# Nanobody mutations against Aliarcobacter Avd

The target was Avd, a diversity-generating retroelement protein from Aliarcobacter.

Target sequence: MENRYFLIEKKIKDLISYINIYSKHLPKHEKYVLGEKLRRLSYEILELAITVNKKVFKKTDLTQLNIKHEILRQLVEVSYDLGYVDKVQRYHHLSLLIDELGKMIGSWIKKLPKSGEN

Starting nanobody (VHH), numbered sequentially along the chain: EVQLVESGGGTVQPGGSLRLSCEVSGTGFSIFTMGWDRQAPGKQRELVATISSSDTTRYADSVKGRFAISRDKDKNTVYLEMNNLKPEDTAVYYCDVLVRYYPSGSIDLSWGQGTQVTVSS

Predicted structure:
């Protein structure tokens, strides 16, 4: 028996930890705007993952989790495209963690029963 | 403290292959991710490839299909297999890691001294 949720929870908490550090390296004016948005979004991702795990009917909240994950990816890319990152490796390692979580969310979605298959 | 030692660089002809290795050693940390970046003369440092503890990977578009990143978690070693090398791949290649130190909890990006790869006819 596989505990997919435990692995996802761990990866989300690792992501939260690194986003906190990533945000500290943003320009001063963005620490409290973009940095705060990234941190808040990462916390919302954890909340949604917990909600999906606790609910019988998971599709709506798992869809929201997937949406929040994509918003996170896009905002991190914006921080890189706008030149806010002092070391390009910080962005690339964060992008890797985001990709890793995305694969896990996608696998979780694929395990849901398809609607209308009867 | 994290210590990184790259090896495997050298000179090859176009179309040739090289395998880079990076051994990560020390105590009091856990590894989040490992990777390779490179810097050619007069250019900015750029991504080559990264790999996570669950073997999720990212590659620069310029190396996709030619380079492969892998790791040996028993040895804390990351590898870069470089195939079909081109003159534009000439650069110093750096191993880098993202780690969390204990007990402080501080997070730091570290990289090694680099290894030269030269592709010339």
């Amino acid at each position: 028996m596989e505990n997919r949720y435990f692995l996802i929870e761990k990866k989300i908490k690792d992501l939260i930890s690194y986003i906190n550090i990533y945000s500290k390296h943003l320009p001063k004016h963005e620490k409290y705007v973009l940095g705060e948005k990234l941190r808040r979004l990462s916390y919302e991702i954890l909340e949604l993952a917990i909600t999906v795990n606790k609910k019988v009917f998971k599709k709506t909240d798992l869809t929201q989790l997937n949406i929040k994950h994509e918003i996170l990816r896009q905002l991190v890319e914006v921080s890189y495209d706008l030149g806010y990152v002092d070391k390009v490796q910080r962005y690339h390692h964060l992008s890797l963690l985001i990709d890793e979580l995305g694969k896990m969310i996608g696998s979780w979605i694929k395990k849901l029963p398809k609607s209308g298959e009867n | 403290e994290v210590q990184l030692v790259e090896s495997g660089g050298g000179t090859v002809q176009p179309g040739g292959s090289l395998r880079l290795s990076c051994e990560v050693s020390g105590t009091g940390f856990s590894i989040f991710t490992m990777g390779w970046d490179r810097q050619a003369p007069g250019k900015q440092r750029e991504l080559v490839a990264t790999i996570s503890s669950s073997d999720t990977t990212r590659y620069a578009d310029s190396v996709k299909g030619r380079f492969a990143i892998s790791r040996d978690k028993d040895k804390n070693t990351v590898y870069l297999e470089m195939n079909n090398l081109k003159p534009e791949d000439t650069a110093v290649y750096y191993c880098d890691v993202l780690v969390r130190y204990y007990p402080s909890g501080s997070i730091d990006l570290s990289w090694g001294q680099g290894t030269q790869v030269t592709v010339s006819s």

All structures, and all gains, losses and neutral effects reported here, are computed estimates rather than measurements.

Mutant 1. T33S was made in the starting nanobody, which served as the first template. Thr33, in CDR1, hydrogen-bonded to the target's His93 and lay against its Leu96 and Leu97. Predicted affinity fell sharply, and the model could not place the mutant on the target with confidence. Serine keeps the hydroxyl of threonine but lacks its methyl group, so some contact with the two leucines may have been lost. Without a reliable structure, it was unclear why so small a change had so large an effect. The template was kept.

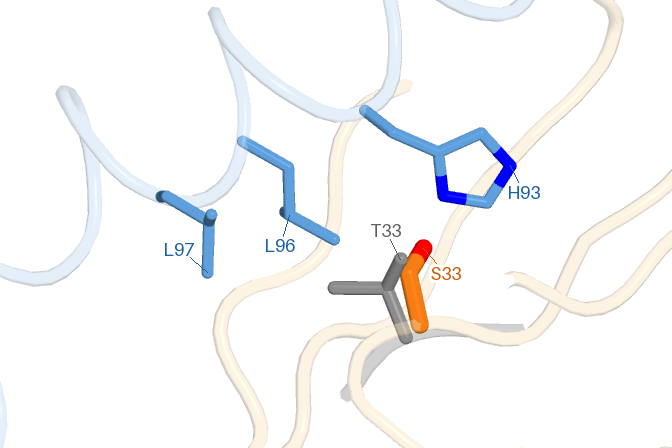
T33S laid onto the template's pose beside target His93, Leu96 and Leu97, with the old side chain in gray, the new one in orange and the target's residues in blue. Throughout, dashed lines are the polar contacts of just the one model drawn; some don't hold up in repeat predictions, and the text doesn't count them.

Mutant 2. T56F put an aromatic ring in CDR2, where Thr56 had rested against the target's Leu96 and Glu100. The mutant ranked far worse than the template and was dropped. No dependable binding mode emerged, so there were no contacts to show what the ring had done. The result applied to phenylalanine in this particular sequence and did not establish how much room the site offered.

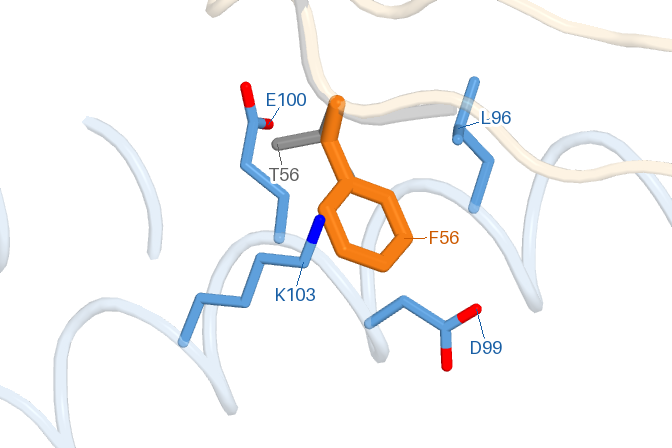
T56F laid onto the template's pose, with target Leu96, Asp99, Glu100 and Lys103.

Mutant 3. L98D replaced a hydrophobic CDR3 residue with an acidic one. Leu98 had been nestled against the target's Tyr18 and His93. Predicted binding was reduced, and the mutation was not kept. Asp98 formed hydrogen bonds to both of these residues and still lay against Tyr18, but its packing with His93 was gone, as was the contact between the binder's Thr33 and the target's Leu96. A carboxylate must shed tightly held water to enter an interface, and the new hydrogen bonds probably did not repay that cost and the loss of nonpolar contact.

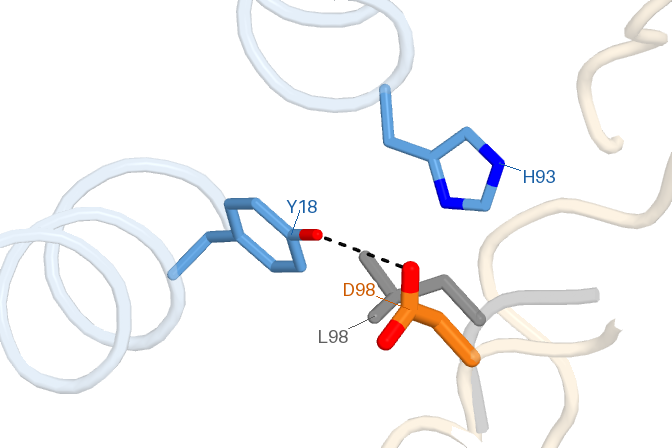
L98D with target Tyr18 and His93.

Mutant 4. L109H changed another CDR3 leucine, which had leaned on the target's Gln89. By the model, this mutant was much less likely to bind, and the template stayed as it was. Its position on the target was too uncertain for new contacts to be assigned. Leucine can cover the methylene groups of a glutamine side chain without needing a polar partner. The flat, more polar ring of histidine may have been a poor substitute in that role.

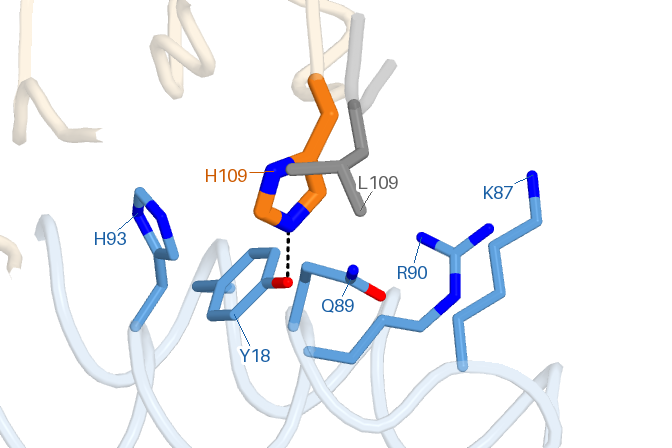
L109H with target Tyr18, Lys87, Gln89, Arg90 and His93.

Mutant 5. I107Q introduced an amide side chain into CDR3, at a position where isoleucine had sat against the target's Ser17 and Tyr18. Predicted affinity dropped steeply, so the mutation was discarded. The model found no convincing arrangement of the complex. One plausible reading was that the branched hydrocarbon of isoleucine suited the surface around the tyrosine ring, whereas glutamine brought a flexible chain and a polar tip that needed hydrogen-bond partners.

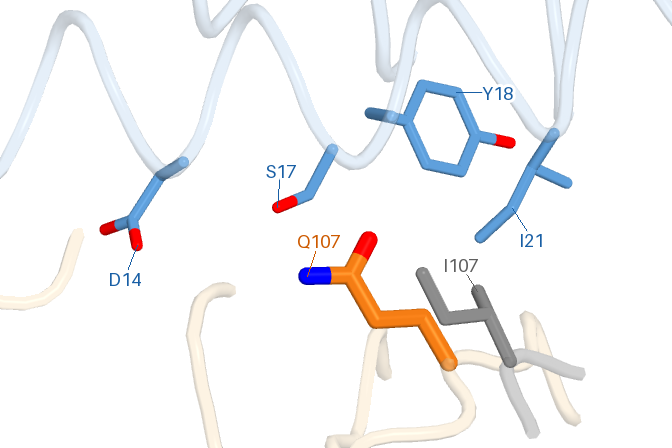
I107Q with target Asp14, Ser17, Tyr18 and Ile21.

Mutant 6. L98Y returned to the CDR3 leucine that touched the target's Tyr18 and His93, this time with a large aromatic residue. The mutant ranked far below the template, and Leu98 was retained. No trustworthy complex was obtained, but a rigid phenol ring may have been too bulky to fit beside the two target rings. Together with L98D, this suggested that the position favored both the moderate size and the nonpolar character of leucine.

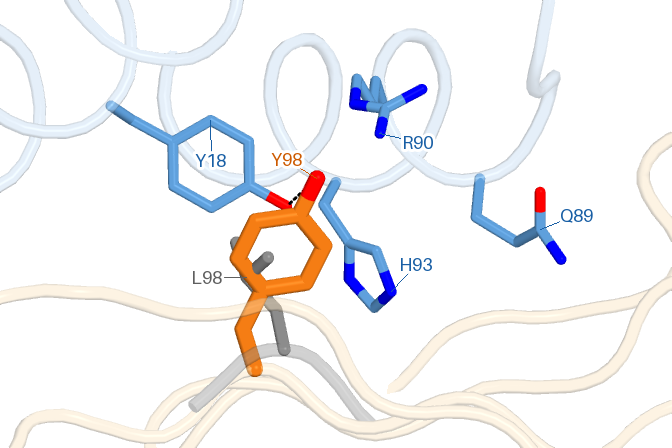
L98Y with target Tyr18, Gln89, Arg90 and His93.

Mutant 7. T33A trimmed the CDR1 threonine that hydrogen-bonded to the target's His93 and touched Leu96 and Leu97. Predicted binding was greatly reduced, and the mutation was set aside. The model again failed to settle on a pose. Alanine has no side-chain hydroxyl to offer His93 and less surface to offer the leucines. Since serine had also done badly, a hydroxyl alone did not appear to be enough in the starting sequence.

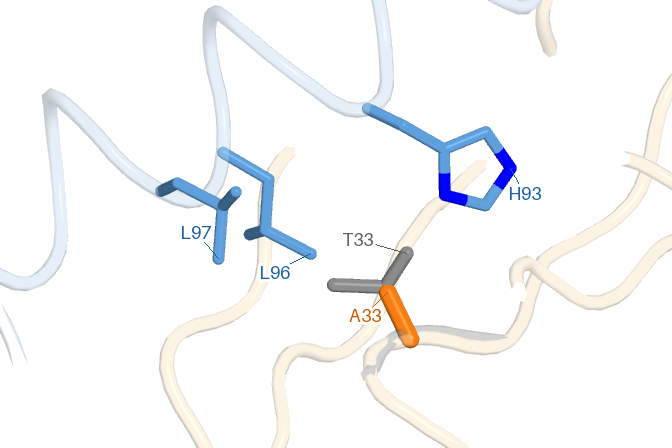
T33A laid onto the template's pose, with target His93, Leu96 and Leu97.

Mutant 8. I51P placed a proline at the start of CDR2, where Ile51 only grazed the target's Leu96. The model rated the mutant far less likely to bind, and it was not carried forward. There was no reliable pose to inspect, and the loss of such a marginal contact seemed an unlikely cause. Proline restricts the backbone and cannot donate a backbone hydrogen bond. It may therefore have distorted the strand that positioned the binder's Ser52, Ser53 and Ser54, each of which hydrogen-bonded to the target.

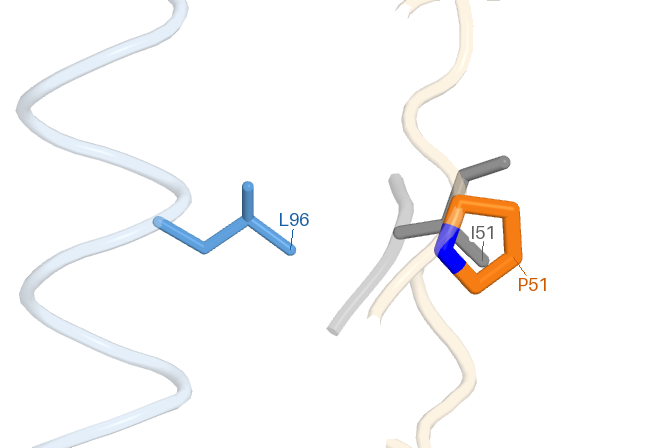
I51P with target Leu96.

Mutant 9. I107T exchanged the CDR3 isoleucine lying on the target's Ser17 and Tyr18 for a smaller residue with the same branching at the beta carbon. Predicted affinity fell, and the template was unchanged. Thr107 only brushed Ser17, Tyr18 and Ile21 of the target, and the binder's Leu98 lost its contact with the target's His93. Threonine was probably too short and too polar to cover this patch. Both replacements at position 107 were consistent with a preference for a sizeable hydrophobic side chain.

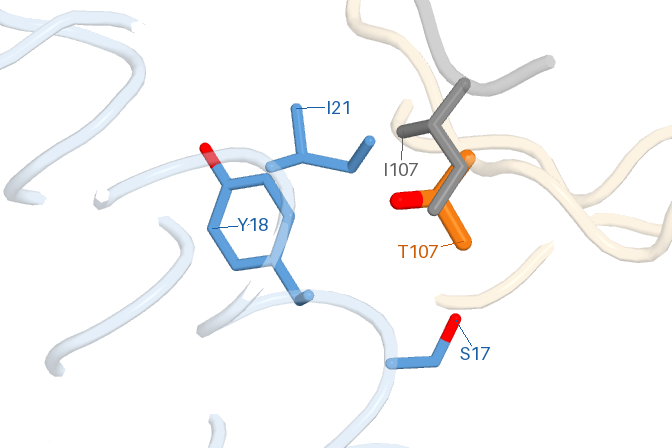
I107T with target Ser17, Tyr18 and Ile21.

Mutant 10. R58Y altered a CDR2 arginine that ran along the target's Ser95 and Leu96 and ended in a salt bridge with Asp99. This mutant ranked much worse and was rejected. Its placement on the target could not be trusted, leaving only a chemical inference. Arginine supplies both a long stem for packing and a positive tip for pairing with a carboxylate. Tyrosine could offer packing surface, but it had no charge with which to replace the salt bridge.

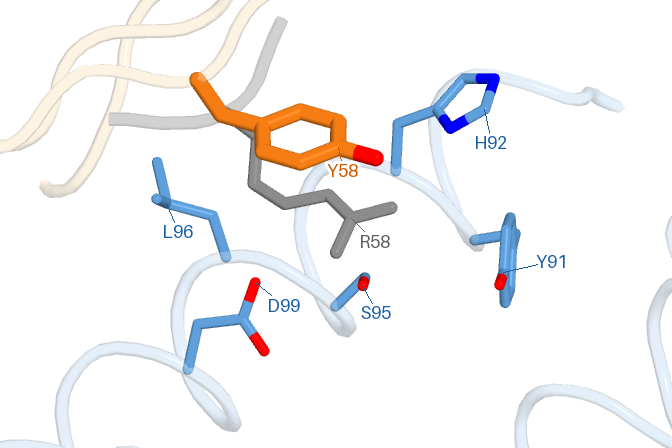
R58Y with target Tyr91, His92, Ser95, Leu96 and Asp99.

Mutant 11. S53D added a negative charge to CDR2, where Ser53 had hydrogen-bonded to the target's Lys11. Predicted affinity rose, and the mutant became the new template. Asp53 formed a salt bridge with Lys11, and the binder's Arg58 picked up a hydrogen bond to the target's Ser95. The new carboxylate also came close to the target's Glu100, which carries the same charge, but the attraction to the lysine apparently outweighed this. Unlike the aspartate in L98D, this one replaced a residue that was already polar and had a positive partner at hand.

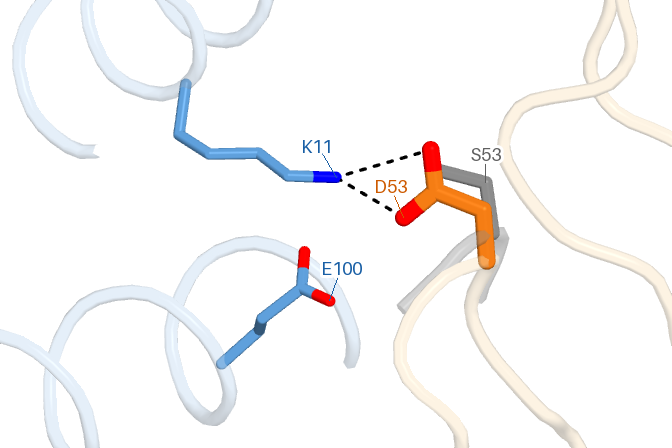
S53D with target Lys11 and Glu100.

Mutant 12. F32M was made on the S53D template. Phe32, in CDR1, had lain against the target's Asp14. The mutant ranked better, and S53D+F32M took over as the template. Met32 touched the same aspartate, so the contacts did not explain the gain. A slimmer, more flexible side chain may have fitted more easily beside the carboxylate or within its own loop, but this remained conjecture.

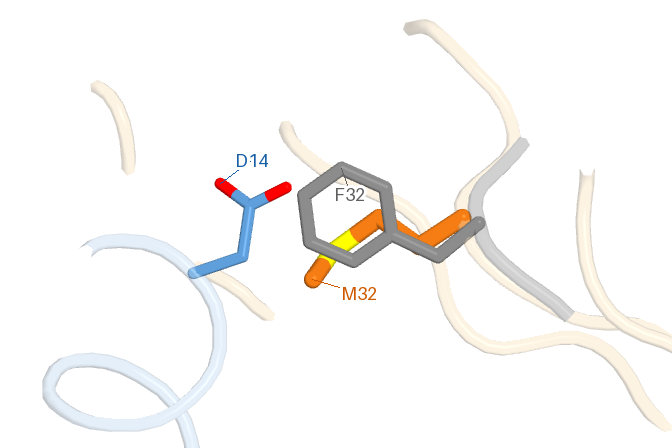
F32M with target Asp14.

Mutant 13. T33S was tried again, now on the S53D+F32M template, in which Thr33 still hydrogen-bonded to the target's His93 and touched Leu96 and Leu97. Predicted binding was essentially unchanged, and the template kept its threonine. Ser33 preserved the hydrogen bond but no longer packed against either leucine. The methyl group thus seemed dispensable here, although the same mutation had been very costly in the starting nanobody. The two adopted mutations may have steadied the interface enough to absorb a small loss of packing.

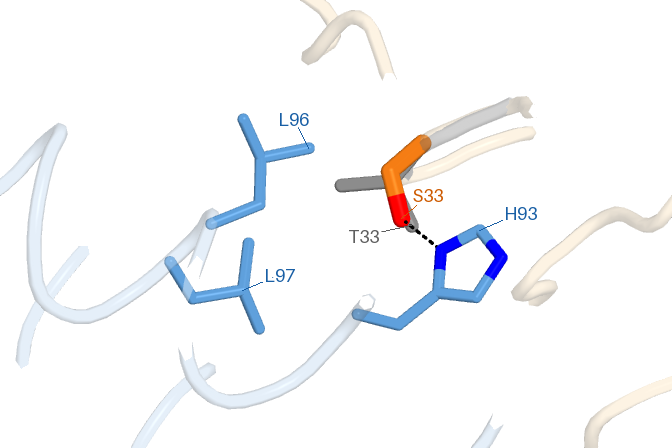
T33S with target His93, Leu96 and Leu97.

Mutant 14. T33N put a larger polar residue in place of the same CDR1 threonine, beside the target's His93, Leu96 and Leu97. Predicted affinity fell a long way, and the mutation was not adopted. Asn33 hydrogen-bonded to the backbone of His93 and packed against His93 and Leu96, but not Leu97. Its surroundings shifted too. The binder's Leu98 reached the target's Leu97 and its Ile107 reached the target's Asp14, while its Thr50 lost contact with the target's Leu96. The amide was probably too large and polar for this spot, and the added contacts did not compensate. Across the variants tried, a small hydroxyl-bearing residue appeared to fit best, with threonine the most dependable.

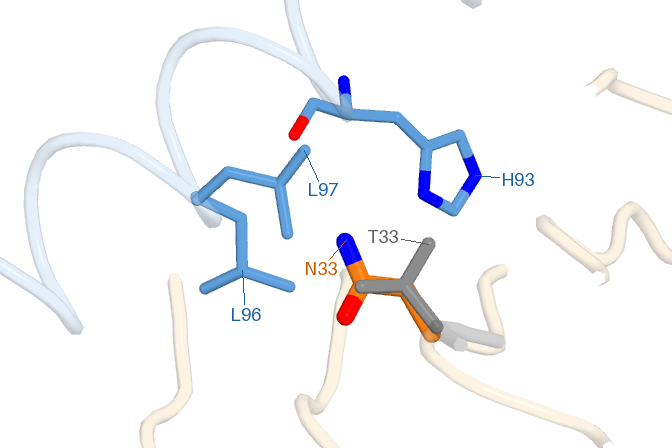
T33N with target His93, Leu96 and Leu97.

Mutant 15. T56F was repeated on the S53D+F32M template, where the CDR2 threonine touched the target's Leu96, Glu100 and Lys103. Predicted binding improved, making S53D+F32M+T56F the template. Phe56 kept those contacts and extended to the target's Asp99. The ring probably helped by covering the leucine and the hydrocarbon portions of the charged side chains around it.

The rest of the interface also adjusted. The binder's Ser54 traded its hydrogen bond with the target's Glu100 for one with Lys11, and Asp53 was no longer close to that glutamate. The binder's Ile107 gained contact with the target's Ile21, while framework Asp37 stopped packing against the target's Gln89. Any of these shifts could have influenced the outcome. The contrast with mutant 2 suggested that the benefit depended on S53D, F32M or both.

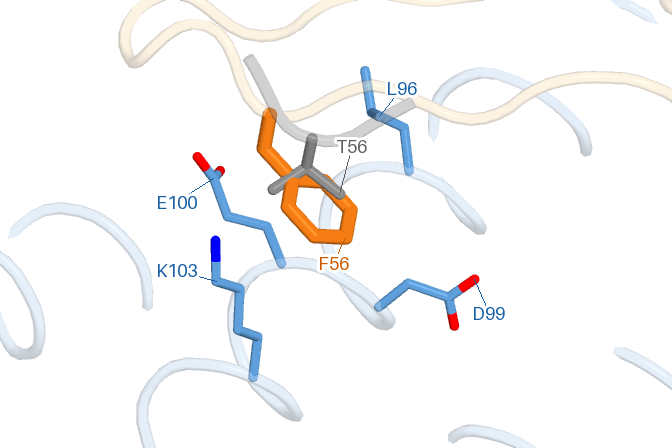
T56F with target Leu96, Asp99, Glu100 and Lys103.

Mutant 16. S54R introduced a long, positively charged side chain into CDR2, where Ser54 now hydrogen-bonded to the target's Lys11. By the model, the mutant was far less likely to bind than the template, which was retained. The nanobody adopted a different pose, with Arg54 lying against the target's Asp81 and forming a salt bridge to it. In the original pose, an arginine would probably have been crowded and repelled by Lys11. The new salt bridge belonged to another, poorer binding mode and was not an addition to the existing interface.

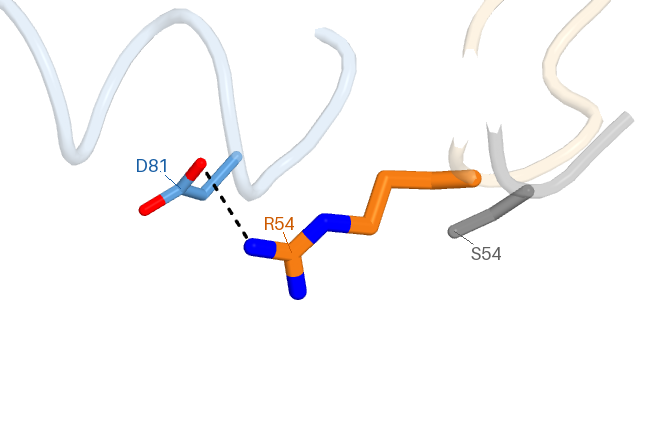
S54R with target Asp81, with the template superimposed on the mutant's pose.

The best design overall was mutant 15, carrying F32M+S53D+T56F. It ranked far better than the starting nanobody, and its interface was predicted with confidence.

Final sequence: EVQLVESGGGTVQPGGSLRLSCEVSGTGFSIMTMGWDRQAPGKQRELVATISDSDFTRYADSVKGRFAISRDKDKNTVYLEMNNLKPEDTAVYYCDVLVRYYPSGSIDLSWGQGTQVTVSS

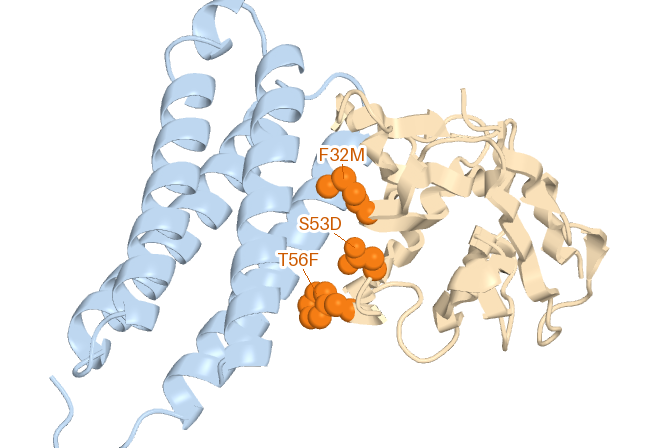
The whole final complex, with the target in pale blue, the binder in pale orange and the side chains that differ from the start as orange spheres.

The predictions favored a binder that covered the target's largely helical site with well-fitted nonpolar groups and met its charged residues with opposite charges. Around the target's His93, Leu96 and Leu97, they preferred a small hydroxyl residue at binder position 33, most reliably threonine. The target's Leu96 was also covered by the binder's Thr50, Ser52, Phe56 and Arg58. Arginine at 58 supplied the salt bridge to the target's Asp99, while the aromatic ring at 56 helped only after the changes at 53 and 32 were in place.

Facing the target's Lys10 and Lys11, the model favored aspartate at binder position 53, which paired with both in the final complex despite lying near the target's Asp14. It also preferred serine to arginine at 54, and methionine to phenylalanine at 32. In CDR3 it favored aliphatic side chains: Leu98 against the target's Tyr18, Ile107 against Ser17, Tyr18 and Ile21, and Leu109 against Gln89, Arg90 and His93.

Other contacts were present but untested. The binder's Asp96 hydrogen-bonded to the target's His93, and its Arg100 engaged the target's Asp14 and Ser17. Framework Arg45, Leu47 and Trp111 lay against the stretch of the target from Lys87 to His92.

The changes to avoid, by these predictions, were polar or aromatic replacements like those tried at the CDR3 aliphatic positions, alanine or asparagine at 33, proline at 51, arginine at 54 and tyrosine in place of Arg58. New hydrogen bonds or salt bridges did not improve predicted binding when they came at the expense of packing or of the pose.